The target was YceI family protein, from Alphaproteobacteria: MIRRAFVLSAASVSLMPSLARAADTVAGRFIAQKKTAKLAFVSAYETDKDKLVIVATEKAHAASKTPARDAEFGEFGSAVTISLAKPGGAVSQAQLAHADFPQNPITLNNVVKGVDVKFAGDRVEGRFTTNGAQSMFEGKPYAVTFDLDLQVNVQIRPKAA

The starting design was a 94-residue minibinder: SEDPRVVIERWFRKFEQGLRANAELMLEHLSGAALEAAMEQKFAEFSNMLSSYIDFVNEQPQLSDEEKEAYIREIEEVYERSRERAYEEYRRRQ

The site on the target combined a helical stretch (Arg69, Asp70, Glu72, Phe73), a piece of strand (Ile106, Thr107) and loops carrying Glu75, Pro102 to Pro105, Phe137, Lys140 and Tyr142. The binder met it with two helices and their connecting loop. All structures and binding effects here were computed, not measured, and may be mistaken.

The first mutant put arginine in place of the binder's Lys14, which grazed the target's Phe73, Glu75 and Gln103, and valine in place of Phe46, which lay against the target's Asn104. It ranked lower than the start, and no reliable pose emerged. A bulkier side chain at 14 or lost packing at 46 could have been responsible.

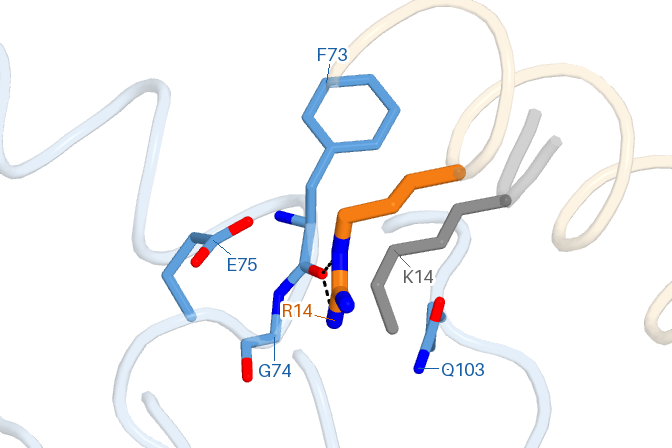
Arginine in place of Lys14 near Phe73, Glu75 and Gln103, with the old side chain gray, the new one orange and target residues blue. These views use one predicted model apiece and draw its polar contacts as dashes; a bond that most other predictions lack is treated as absent in the text.

Next came proline in place of Arg10, which formed a salt bridge with the target's Glu75, and lysine in place of Leu19, which had no steady partner. Predicted binding was reduced, and the docking became uncertain. Proline cannot pair with a carboxylate and tends to disrupt helices, making it a plausible cause, though it was not tested alone.

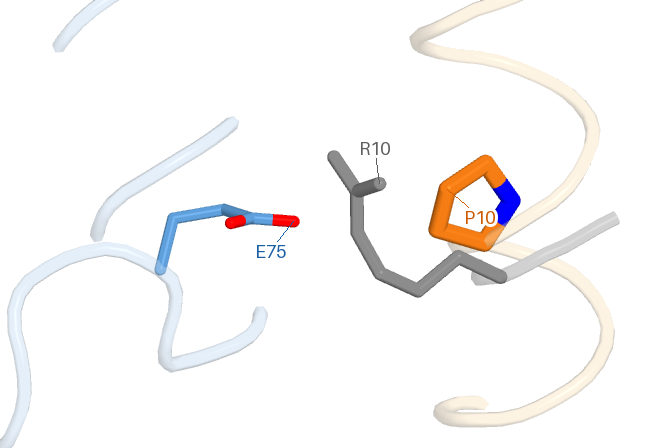
Proline in place of Arg10, with the target's Glu75.

Lysine in place of Leu19 was then combined with leucine in place of Ala21, whose methyl group rested on the target's Pro102. The pair was predicted to be damaging and gave no trustworthy complex. Leucine may have crowded Pro102, or a charge at 19 may have unsettled the binder itself.

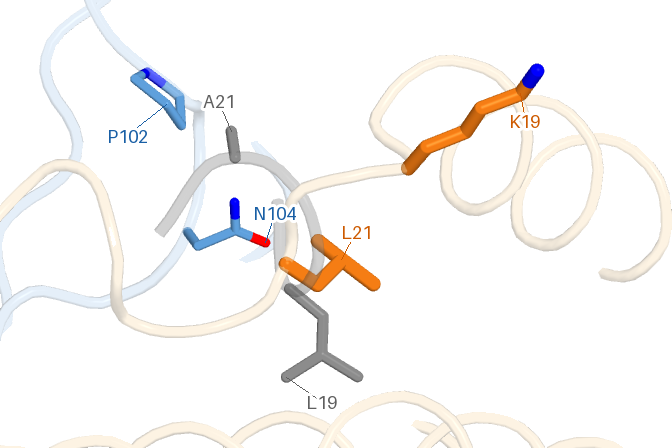
Leucine in place of Ala21 and lysine in place of Leu19, laid onto the earlier pose near the target's Pro102 and Asn104.

Another mutant had asparagine in place of Leu19 and arginine in place of Glu59, the salt-bridge partner of the target's Arg69. It was inferior by the score, with no dependable binding position. The charge reversal probably set arginine against arginine, while asparagine is also a poor helix former.

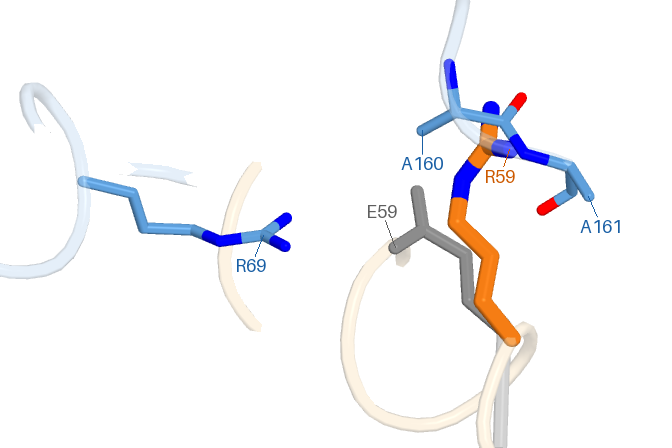
Arginine in place of Glu59, overlaid on the earlier pose with the target's Arg69.

The binder's Lys42 hydrogen-bonded to the backbone of the target's Pro105 and leaned on Phe137, while its Phe56 only brushed Arg69. Phenylalanine in place of Lys42, with tryptophan in place of Phe56, was expected to hurt. The pose was unresolved. A phenyl ring cannot donate lysine's hydrogen bond, and tryptophan may have been too large at 56.

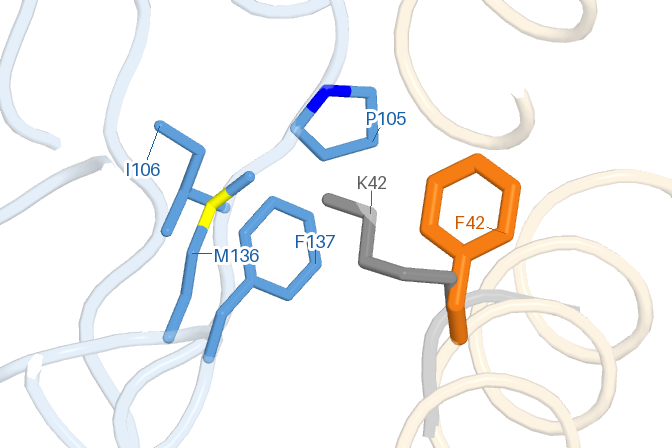
Phenylalanine in place of Lys42, laid onto the earlier pose beside the target's Pro105, Ile106 and Phe137.

Isoleucine in place of Trp11, which covered the target's Arg69 and Phe73, came with phenylalanine in place of Glu59, the partner of Arg69. This mutant ranked lower and could not be placed reliably. Both mutations removed side chains that engaged Arg69, and nonpolar replacements probably offered little to this charged patch.

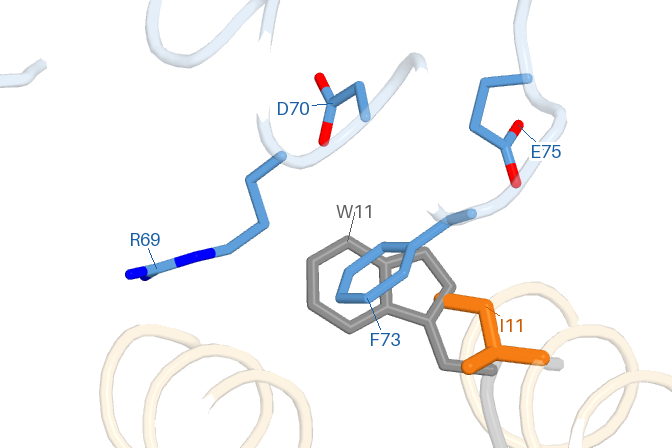
Isoleucine in place of Trp11, with the target's Arg69, Asp70, Phe73 and Glu75.

Then came phenylalanine in place of Leu25, which just reached the target's Phe137, and leucine in place of Phe56, at the edge of Arg69. Predicted binding was improved, and this became the working design. Phe25 nestled against the target's Gln103, Phe137 and Tyr142, and Leu56 packed against Arg69. The binder's Arg10 switched from Glu75 to Asp70, Trp11 traded Phe73 for Thr66, and Phe46 picked up Phe73. An aromatic ring seemed well matched to the target's aromatic patch, but either mutation could have supplied the gain.

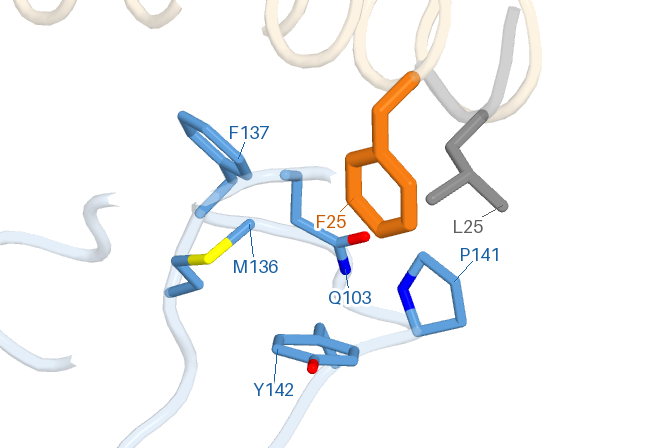
Phenylalanine in place of Leu25, among the target's Gln103, Phe137 and Tyr142.

Histidine in place of that new Phe25, which touched Gln103, Phe137 and Tyr142, was paired with aspartate in place of Glu59, by then without a steady contact. The mutations were predicted to be damaging, leaving the pose in doubt. Histidine's smaller, more polar ring may have suited the patch less well.

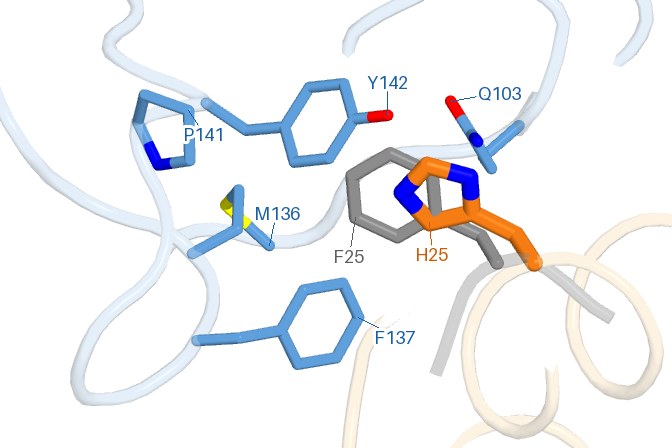
Histidine in place of Phe25, with the target's Gln103, Phe137 and Tyr142.

The following mutant carried threonine in place of Lys14, now lying on the target's Phe73, and methionine in place of Leu50, which had no steady target contact. It was far superior by the score and took over as the working design. Thr14 kept the Phe73 contact, and Met50 still found no regular partner. The binder's Arg10 returned from Asp70 to Glu75, Trp11 left Thr66 for Asp70 and Phe73, and Phe46 let go of Phe73. A short side chain at 14 may have let the helix seat better, but the contacts did not explain so large a gain.

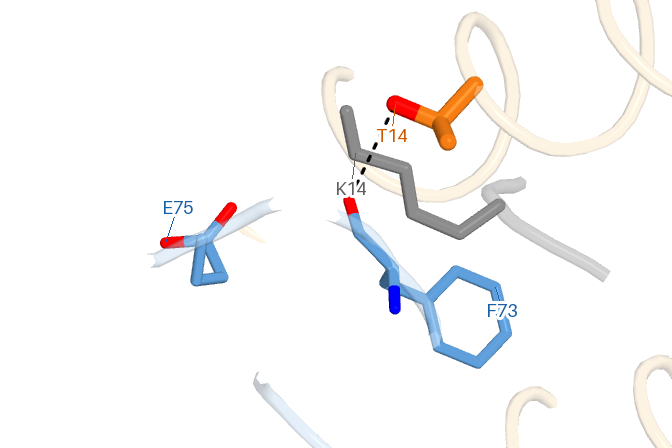
Threonine in place of Lys14, beside the target's Phe73 and Glu75.

Methionine in place of Arg10, the partner of the target's Glu75, was tried with methionine in place of Leu30, which sat on the target's Phe137 and Lys140. Predicted binding was sharply reduced, and no convincing pose remained. The salt bridge was no longer possible, and a more flexible side chain at 30 may also have fitted less snugly.

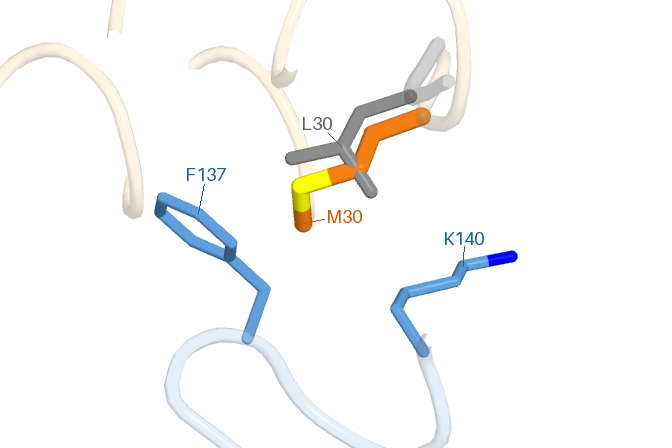
Methionine in place of Leu30, overlaid on the earlier pose with the target's Phe137 and Lys140.

Histidine in place of Phe25, in the Gln103, Phe137 and Tyr142 patch, appeared again, now with tyrosine in place of Asp55, which skimmed the target's Arg69. The mutant ranked far lower and had no reliable docking. Two setbacks sharing histidine cast suspicion on it, although losing an acid near Arg69 could have contributed.

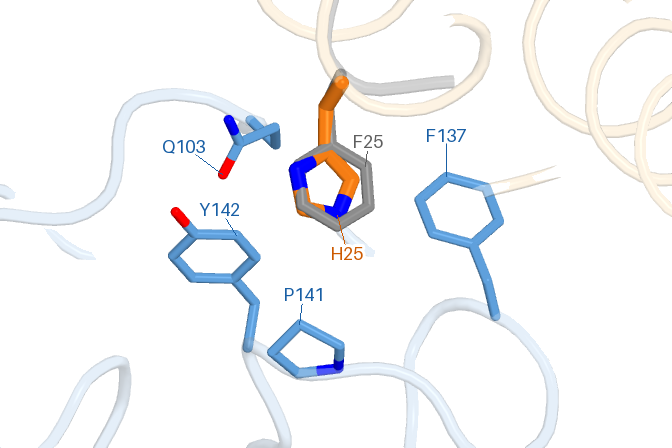
Histidine in place of Phe25, laid onto the earlier pose near the target's Gln103, Phe137 and Tyr142.

Leucine in place of Phe25 restored the original residue at that patch, alongside asparagine in place of Tyr53, which rested on the target's Phe73. This was expected to hurt badly, and the complex was poorly defined. Removing a ring from each of two aromatic contacts probably cost too much packing.

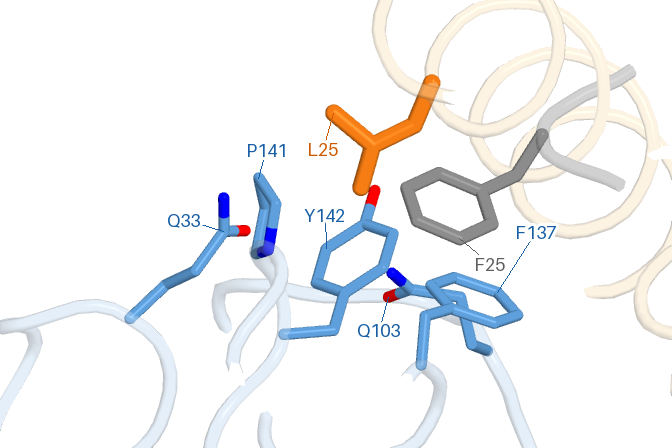
Leucine in place of Phe25, with the target's Gln103, Phe137 and Tyr142.

The binder's Leu30 touched the target's Phe137 and Lys140, and its Met49 lay across Glu72, Phe73 and Pro105. Lysine in place of Leu30, with tyrosine in place of Met49, was predicted to be highly damaging. No secure pose was found. Lysine may have been repelled by Lys140, and a rigid ring may not have fitted where methionine could bend.

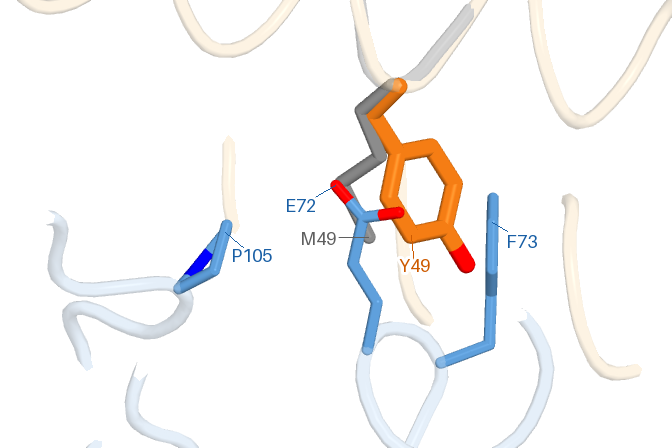
Tyrosine in place of Met49, overlaid on the earlier pose with the target's Glu72, Phe73 and Pro105.

Lysine in place of Trp11, then against the target's Arg69, Asp70, Phe73 and Glu75, came with tyrosine in place of Gly18, which hardly reached Pro102 and Asn104. The pair was predicted to be advantageous and was carried into the working design. Lys11 still packed against Asp70 and Phe73 and added salt bridges to Asp70 and Glu75, while Tyr18 settled on Asn104. The binder's Asn22 moved its hydrogen bond from the backbone of Gln103 to that of Asn104, and Ser52 exchanged its Phe73 contact for a hydrogen bond to Glu72. Lysine plausibly complemented the acids as isoleucine could not, and tyrosine may have filled a gap, but their shares were not separated.

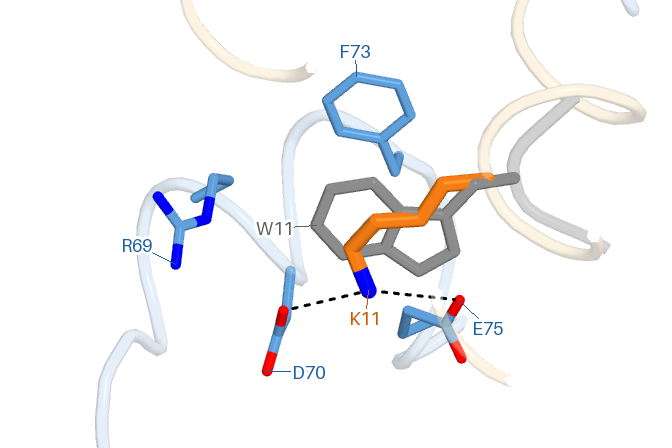
Lysine in place of Trp11, among the target's Arg69, Asp70, Phe73 and Glu75.

Leucine in place of Arg10, still paired with the target's Glu75, was combined with valine in place of Met49, which spanned Glu72, Phe73 and Pro105. It ranked far lower than the working design. The pose shifted, Leu10 had no steady contact, and Val49 reached only Phe73. The binder's Lys11 lost its packing on Asp70 and Phe73, and Ser52 its bond to Glu72. Its Phe15 and Tyr18 gained contact with Phe73, and Glu45 a hydrogen bond to Thr107, but these apparently could not replace the lost charge pair and methionine's reach.

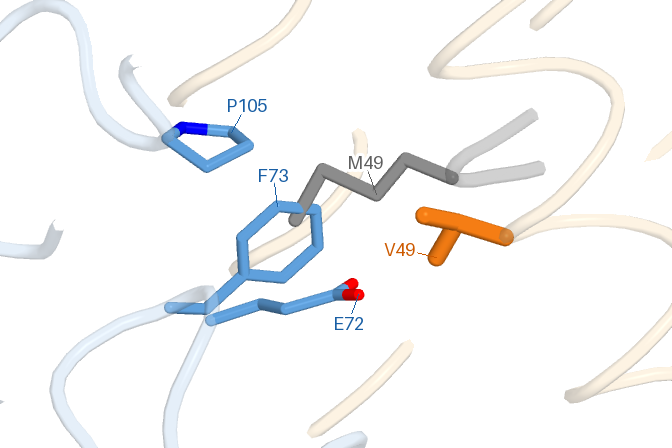
Valine in place of Met49, with the target's Glu72, Phe73 and Pro105.

The best design overall carried Lys11, Thr14, Tyr18, Phe25, Met50 and Leu56. It ranked far higher than the start and had a confidently predicted interface: SEDPRVVIERKFRTFEQYLRANAEFMLEHLSGAALEAAMEQKFAEFSNMMSSYIDLVNEQPQLSDEEKEAYIREIEEVYERSRERAYEEYRRRQ

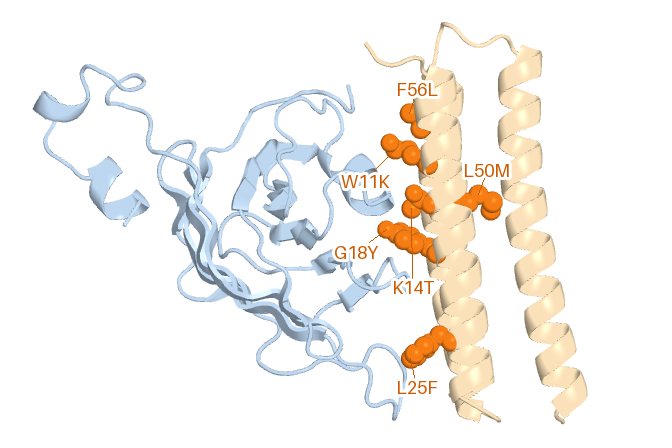
The final complex, with the target pale blue, the binder pale orange and side chains that differ from the start as orange spheres.

Since mutations always came in pairs, preferences at single positions remained inferences. The predictions favored positive side chains at binder positions 10 and 11 for the target's Glu75 and Asp70, and leucine at 56 and glutamate at 59 for Arg69. Around the target's Phe73 they favored a compact Thr14, a long, flexible Met49 and an aromatic Tyr53. The Phe137 patch suited Phe25 and Leu30, supported by Met26 and Ala38. Along the target's Pro102 to Pro105 loop, the favored set was Tyr18, a small Ala21 and backbone hydrogen bonds from Asn22 and Lys42. The predictions argued against removing the charge at 10, placing a positive charge opposite Arg69 or Lys140, using smaller or more polar residues at 25, putting a ring or a short side chain at 49, and making Leu19 polar.